Q: The target is a 2'-5' RNA ligase family protein from Maritalea.

Target sequence: MGSAVSLVARNKSARAITHLWQEVSGFETSPSMPTLNYPPHFTFAMFEHVTGAQLKRQLNEVFKRTKPVRVTFDKIKFFDVEPMVVWAAPVQVPRLLALHHEIHGQVDAAKCRANYLPGKWHPHCTLATQIDPANREAVLRYINAEIGEFDVIFNSIEIIEFSPIEVIKQWRLDL

Starting minibinder: SDEETIKELRKILKEYPNLSKKEKMFYIDIMLDEQIFLEEEGKEPREEFRKIFSEFLKAFRELLKR

In silico complex, binder last:
């Protein structure tokens, strides 16, 4: 493994997602997302054989000038694996995709996992990972109900090294 | 490639029980990103990938029971 770049919501608007975490945890055998002590986030990129220090050097100037990203969510989706996984899908956000593209302009694409490359990346925000099979129909009814739109402001960019997981640098984004 | 991805995931799976809760969750997010990518590309996920994903999720379940 190597390192990752995450966009994180460290502000009150994150409550829209953490509220969903609490609601969907009622369908889980044990709460998953509420127990992690890490805020709602997107993973922009995953790099092989690139250290966090290298990413910090390559991305610092971009992230120093980056502004917060407002993201609208309007859909909840799922994968029917065992246990079932549930996530929130964003409305297409040009600003989010532009930032993602800018990151990849600074780092070696050959070292990035293919699903994070520009044009291949499909952002998501995980809601539940431990759906109890007994609650399958109940969670599907919940997902199919009209949830409405909500906005979250993502105001922190973080570089994470793996094995062990460590946030090695954070940029707090200001207007 | 799919084959390289599967090899890497199997390697991580061997070490997964020793990972922290946060580490385990980040690997679940990676697996979810891969699954979403395959669906958007119109590809059927390989049976082996589905099994590996389920194994990660079940290992996380065991951690949460503690």
């Amino acid at each position: 493994m190597g390192s990752a770049v995450s966009l994180v919501a460290r502000n009150k608007s994150a409550r829209a997602i953490t509220h969903l975490w609490q609601e969907v945890s009622g369908f889980e055998t044990s709460p998953s997302m509420p127990t992690l002590n890490y805020p709602p986030h997107f993973t922009f990129a995953m790099f092989e054989h690139v250290t966090g220090a290298q990413l910090k050097r390559q991305l610092n100037e971009v992230f120093k000038r980056t502004k917060p990203v407002r993201v609208t969510f309007d859909k909840i989706k799922f994968f029917d694996v065992e246990p079932m996984v549930v996530w929130a899908a964003p409305v297409q956000v040009p600003r989010l995709l532009a930032l993602h593209h800018e990151i990849h302009g600074q780092v070696d694409a050959a070292k990035c996992r293919a699903n994070y490359l520009p044009g291949k990346w499909h952002p998501h925000c995980t809601l539940a990972t431990q759906i109890d099979p007994a609650n399958r129909e109940a969670v599907l009814r919940y997902i199919n109900a009209e949830i409405g739109e909500f906005d979250v402001i993502f105001n922190s960019i973080e570089i994470i090294e793996f094995s062990p997981i460590e946030v090695i640098k954070q940029w707090r984004l200001d207007l | 490639s799919d084959e390289e991805t599967i090899k890497e995931l199997r390697k991580i799976l061997k070490e997964y029980p020793n990972l922290s809760k946060k580490e385990k969750m980040f690997y679940i997010d990676i697996m979810l990103d891969e699954q979403i990518f395959l669906e958007e590309e119109g590809k059927e996920p390989r049976e082996e990938f589905r099994k590996i994903f389920s194994e990660f999720l079940k290992a996380f379940r065991e951690l949460l029971k503690r």

A: All structures and binding effects here are predictions from modelled interfaces, not measurements.

Q: The first step is K22M, in binder helix 2, where Lys22 rests against target Ile165. Would the variant be predicted to lose grip?

A: No, its predicted grip tightens, and it becomes the incumbent, the design that further substitutions build on. Met22 keeps target Ile165 and adds Leu36 and Tyr38. An uncharged chain probably suits this hydrophobic patch better.

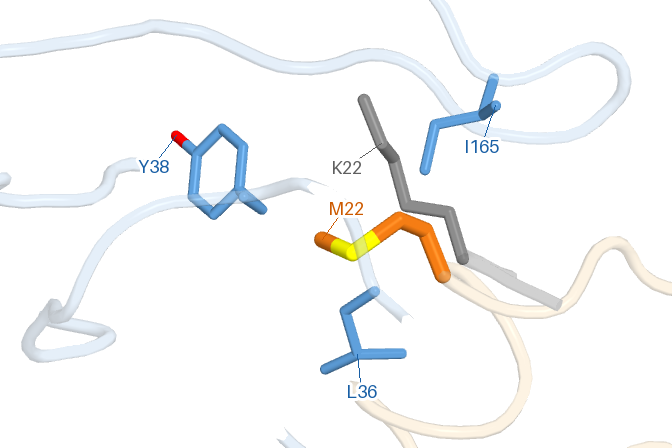
K22M, with the old side chain gray, the new one orange, and target Leu36, Tyr38 and Ile165 blue. Only one of the repeated predictions is pictured each time, with dashes for its possible hydrogen bonds; only those that persist from model to model count as bonds in the text.

Q: In helix 3, binder Arg50 hydrogen-bonds to the backbone of target Asp80. Is R50L a stronger binder in the predictions?

A: No, it is predicted to be weaker and is set aside. Leu50 only grazes target Val81, apparently a poor exchange for the hydrogen bond.

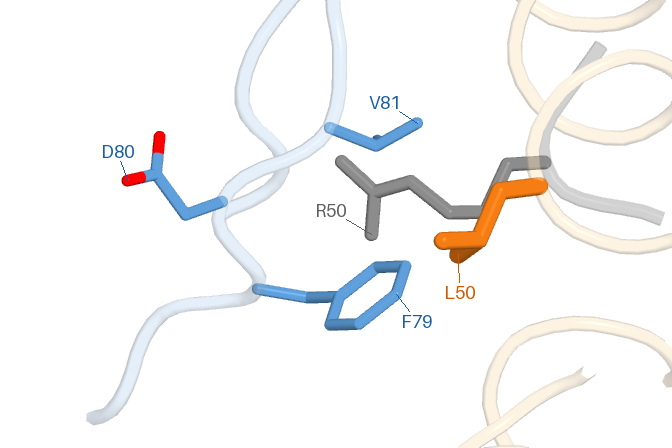
R50L beside target Phe79, Asp80 and Val81.

Q: Binder Arg61, in helix 3, lies against target Gln130. Does R61E favour or disfavour modelled binding?

A: It disfavours modelled binding, so Arg61 stays. Glu61 hydrogen-bonds to target Thr29 and still meets Gln130, but binder Leu57 and Leu64 lose their hold on Gln130, which may outweigh the gain.

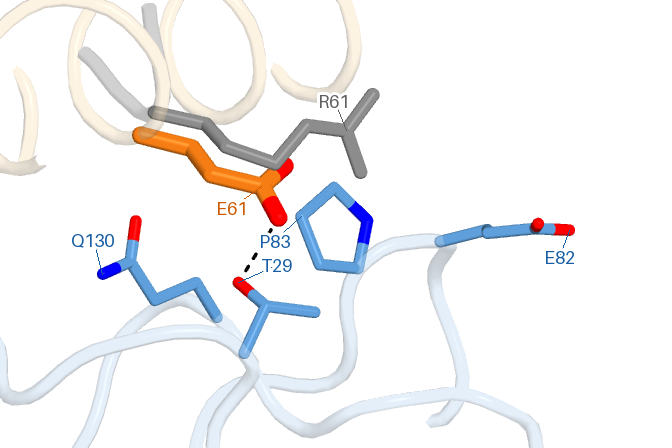
R61E with target Thr29, Glu82, Pro83 and Gln130.

Q: Binder Leu32, in helix 2, nestles among target Phe79, Val85, Trp87 and His124. What is the predicted consequence of L32I?

A: Improvement. It is a large one, and the variant becomes the incumbent. Ile32 keeps those partners and also reaches target Thr126. Branching closer to the backbone may fit this pocket more snugly.

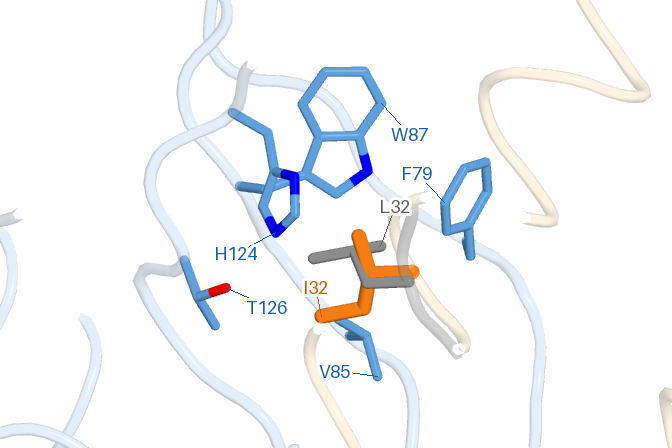
L32I among target Phe79, Val85, Trp87, His124 and Thr126.

Q: Binder Gln35, in helix 2, touches target Phe79. Does Q35H lose or gain predicted affinity?

A: It loses predicted affinity and is dropped. His35 still touches Phe79. Binder Leu57 slips off target Val81, but the contacts offer no clear explanation.

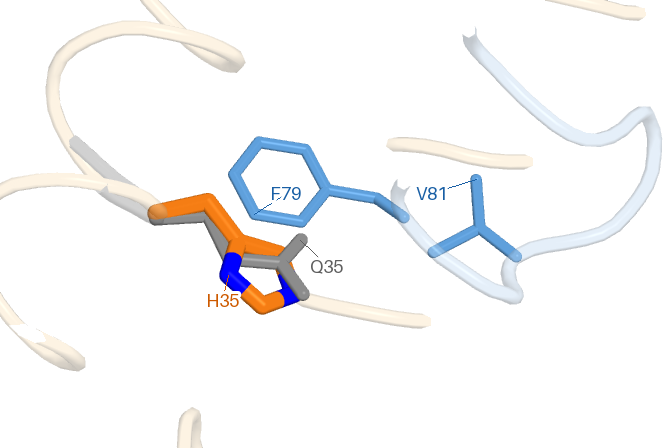
Q35H near target Phe79 and Val81.

Q: True or false: R61Q, replacing the binder arginine against target Gln130, strengthens computed binding.

A: False; computed binding is essentially unchanged, and the incumbent stands. Gln61 hydrogen-bonds to target Thr29 and Gln130, and the result suggests that a positive charge is dispensable here.

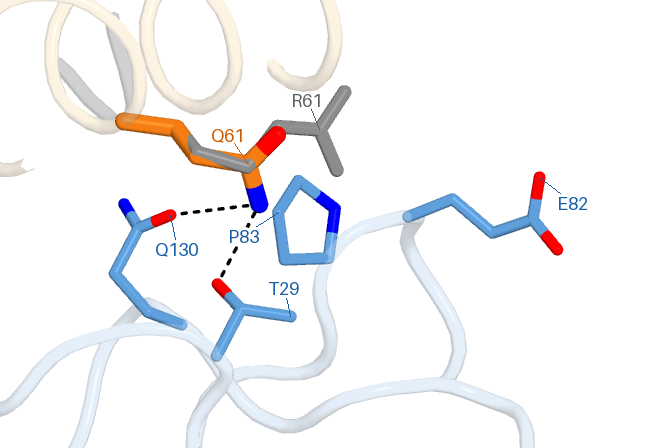
R61Q with target Thr29, Glu82, Pro83 and Gln130.

Q: R61Y puts a ring at that same position beside target Gln130. Would the binder be expected to lose grip?

A: Yes, its predicted grip loosens greatly, so Arg61 remains. Tyr61 meets target Thr29 and Gln130, but as with glutamate, binder Leu57 and Leu64 lose contacts with Gln130. The bulky ring may disturb how helix 3 sits.

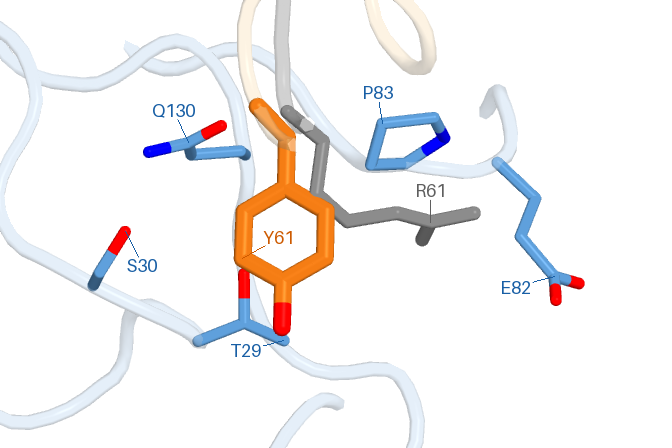
R61Y with target Thr29, Ser30, Glu82, Pro83 and Gln130.

Q: Binder Ile28, in helix 2, just brushes target Thr129. Is I28M predicted to bind more strongly?

A: No, it is modelled as far weaker and is discarded. Met28 makes fuller contact with Thr129, while binder Met22 leaves target Leu36 and binder Leu57 leaves target Val81. The longer chain may gain its contact by unsettling others.

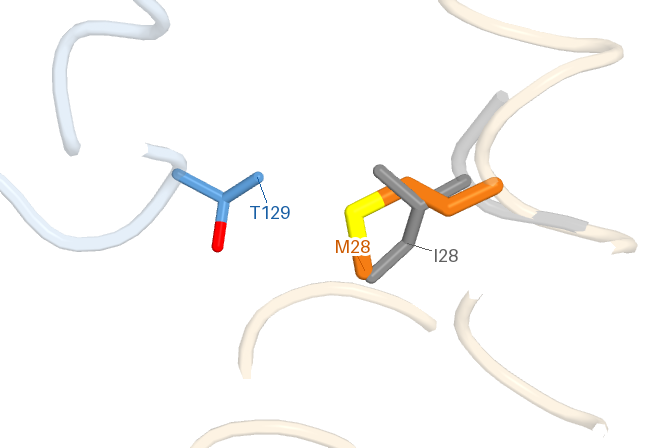
I28M next to target Thr129.

Q: Does Q35Y, at the binder glutamine touching target Phe79, favour or disfavour predicted binding?

A: It does neither in the predictions, so Gln35 stays. Tyr35 touches target Phe79 and Trp87, but binder Ile36 and Glu39 lose Phe79. The gains and losses plausibly cancel.

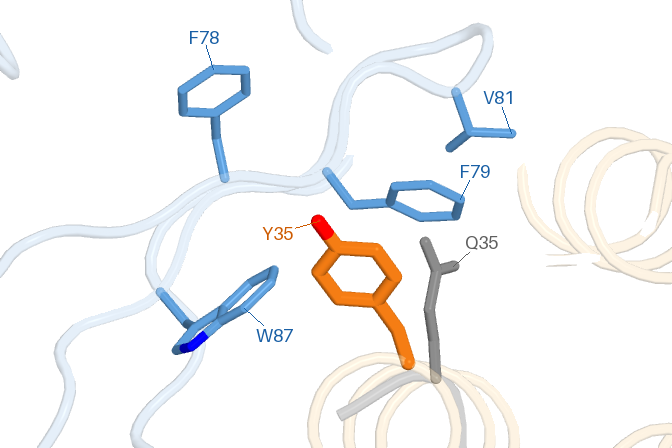
Q35Y with target Phe78, Phe79, Val81 and Trp87.

Q: Binder Glu23, in helix 2, hydrogen-bonds to the backbone and side chain of target Ser163. What word sums up the computed effect of E23M?

A: Decline. It is steep, and Glu23 is kept. Met23 leans on target Phe162, which probably cannot make up for the carboxylate's hydrogen bonds.

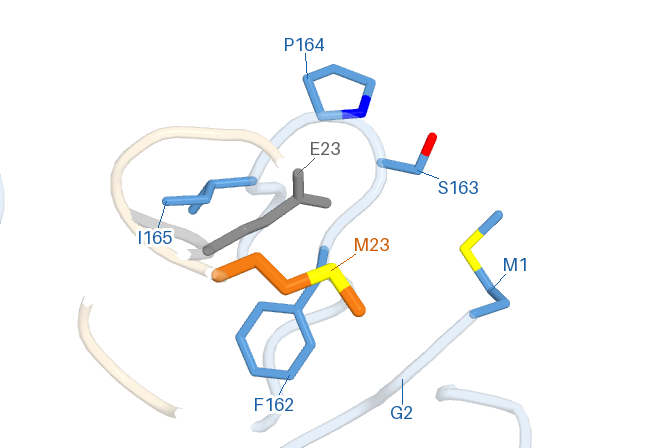
E23M beside target Phe162, Ser163, Pro164 and Ile165.

Q: Binder Phe60, in helix 3, skims target Ser32, Leu36, Thr129 and Gln130. Is F60H expected to lose or gain affinity?

A: It loses a great deal of predicted affinity, so Phe60 stays. His60 retains only a glancing contact with Gln130. Such light contacts hardly explain the drop; the smaller, more polar ring may also support the binder's own helices less well.

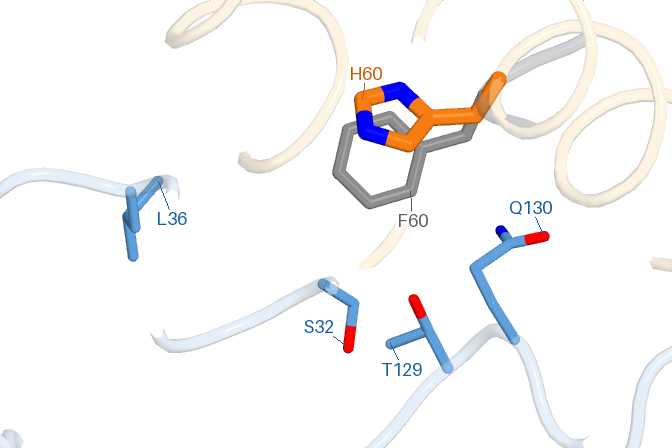
F60H with target Ser32, Leu36, Thr129 and Gln130.

Q: Binder Ile36, in helix 2, sits against target Phe79, Trp87, His122 and His124. True or false: I36Q strengthens modelled binding.

A: False; modelled binding gets much weaker, and the incumbent holds. Gln36 hydrogen-bonds to Trp87 and the His122 backbone but gives up Phe79 and His124. These rings seem to prefer a hydrophobic partner.

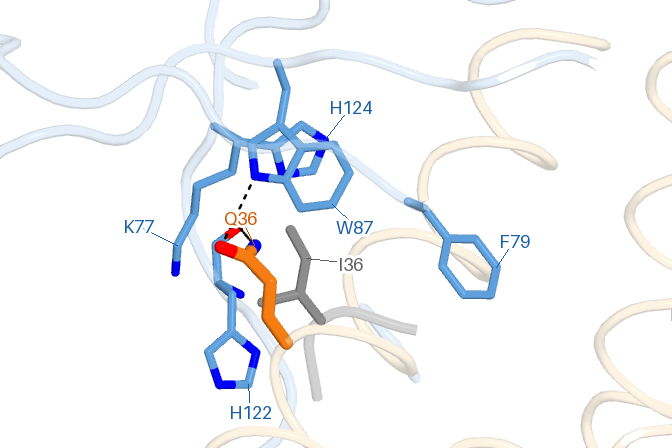
I36Q among target Phe79, Trp87, His122 and His124.

Q: Binder Ser54, in helix 3, hydrogen-bonds to the backbone of target Glu82. Would S54V loosen the predicted grip?

A: Yes, the predicted grip loosens sharply, so Ser54 stays. Val54 makes only faint contact with target Val81 and Glu82. Losing the hydroxyl that bonds to this loop is the likely cost.

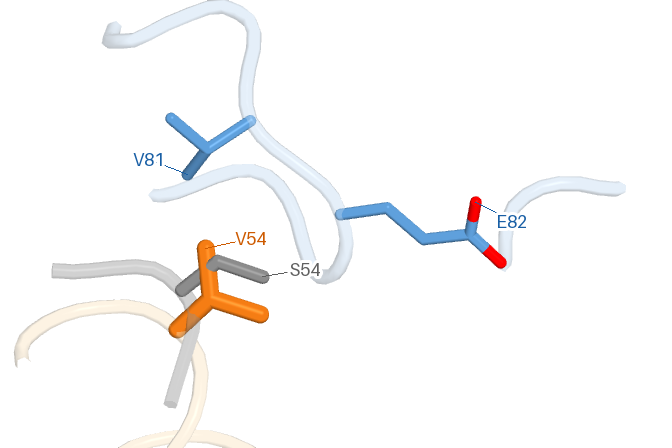
S54V beside target Val81 and Glu82.

Q: S54P replaces that same serine facing target Glu82. Is it computed to be a stronger binder?

A: No, it is computed to be far weaker and is dropped. Its placement on the target is too uncertain to describe contacts. Proline lacks the hydroxyl and may also distort helix 3.

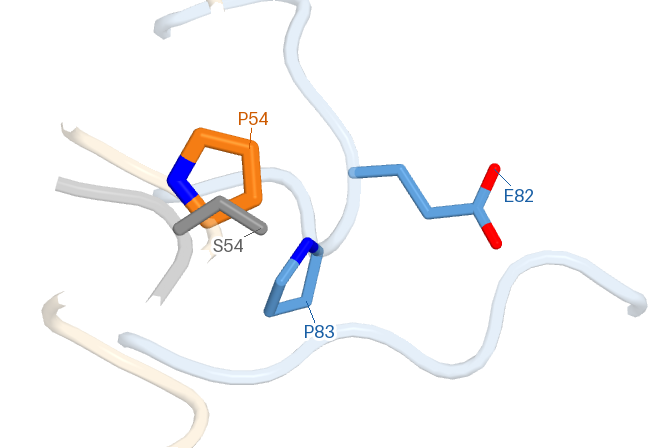
S54P near target Glu82 and Pro83.

Q: In helix 2, binder Ile30 touches target Met46, Arg113 and Tyr116, while binder Asp33 hydrogen-bonds to target Asn115 and the His122 backbone. Does I30E/D33N favour or disfavour predicted binding?

A: It favours predicted binding, and both substitutions enter the incumbent. Glu30 forms a salt bridge with target Arg113 and hydrogen-bonds to Asn115 and, through its own backbone, Tyr116. Asn33 bonds to the target backbone at Asn115, Lys120 and His122 and touches Trp121. The pair probably complements this polar loop better, though neither can be credited alone.

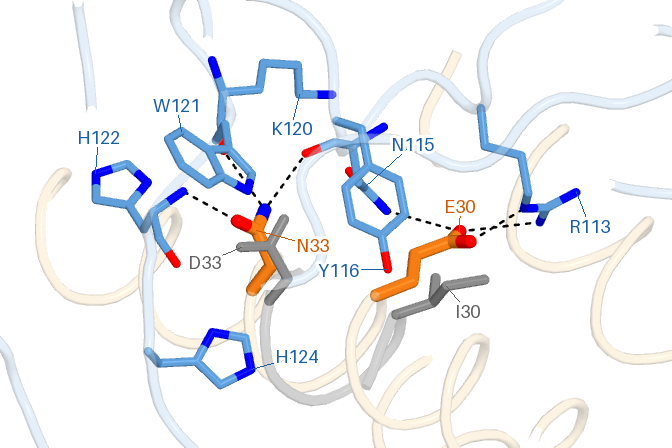
I30E/D33N with target Arg113, Asn115, Tyr116, Lys120, Trp121 and His122.

Q: Binder Phe37, in helix 2, rests on target Lys120 and His122. What is the predicted effect of F37R?

A: None. The incumbent keeps Phe37. Arg37 touches only His122, to which binder Glu40 gains a hydrogen bond, so the aromatic ring appears inessential.

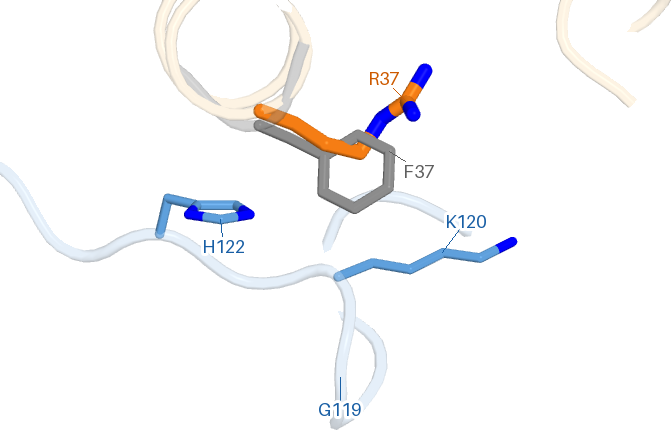
F37R near target Gly119, Lys120 and His122.

Q: Binder Asp29, in helix 2, hydrogen-bonds to target Thr43 and Thr126. Does D29E lose or gain computed affinity?

A: Neither gain nor loss is computed, and Asp29 stays. Glu29 bonds to target His41 and Thr43, suggesting that this polar site accommodates a carboxylate at either length.

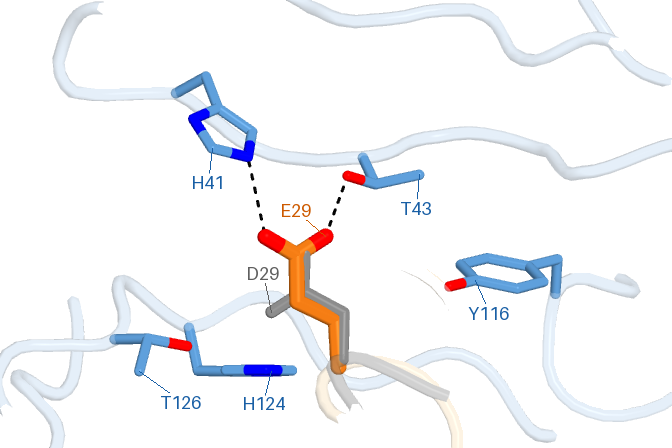
D29E among target His41, Thr43, Tyr116, His124 and Thr126.

Q: Binder Glu8, in helix 1, forms a salt bridge with target Arg113 but lies near the like-charged Glu48. Binder Ser54 still bonds to the target's Glu82 backbone. True or false: E8R/S54D strengthens predicted binding.

A: False; predicted binding gets far weaker, and the pair is discarded. Arg8 presses against the positive Arg113, while Asp54 has no lasting target contact. Charge repulsion, the lost serine bond or both could be responsible.

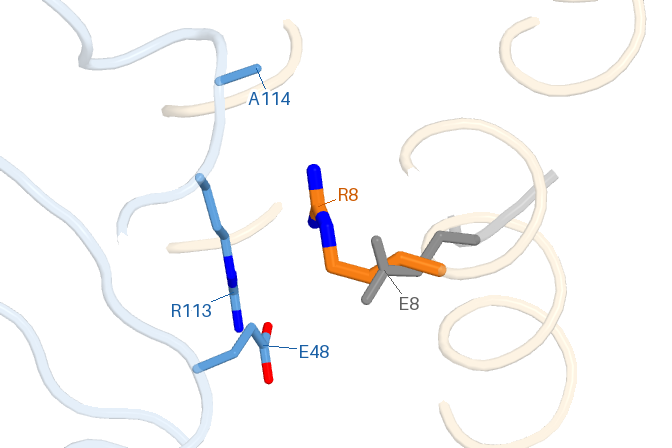
E8R beside target Glu48, Arg113 and Ala114.

Q: Which design is best overall?

A: The one carrying K22M/I30E/L32I/D33N. It is predicted to bind far better than the start, with a confidently modelled interface.

Its sequence: SDEETIKELRKILKEYPNLSKMEKMFYIDEMINEQIFLEEEGKEPREEFRKIFSEFLKAFRELLKR

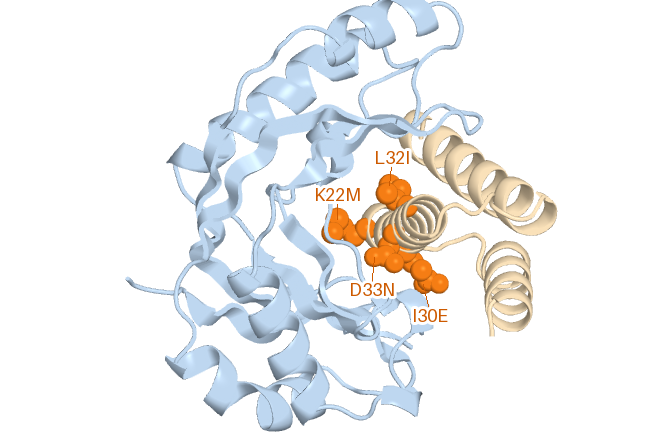
The whole final complex, with the target pale blue, the binder pale orange and the side chains of K22M/I30E/L32I/D33N as orange spheres.

Q: What does this target want from a binder?

A: The predictions favour an interface carried mainly by binder helix 2, with well-fitted hydrophobic side chains. Met22 covers target Leu36, Tyr38 and Ile165, while Ile32 and Ile36 fill the surface around target Trp87 and His124. Binder Met25, Phe26 and Leu57 also make broad contact, though no step tests them.

At polar sites they favour binder Glu23 against target Ser163, either acidic residue at binder position 29 near target Thr43, and binder Glu30 together with Asn33 along the target loop from Arg113 to His122. On binder helix 3, they favour Arg50 and Ser54 bonding to the target backbone, Phe60, and arginine or glutamine at 61. Binder position 35 tolerates tyrosine, and 37 tolerates arginine.

The predictions argue against trading the binder's hydrogen bonds at 23, 50 or 54 for hydrophobic side chains. They also disfavour proline at 54, methionine at 28, glutamine at 36, histidine at 35 or 60, and glutamate or tyrosine at 61. A new contact seems worth having only if it outweighs what the substitution disturbs.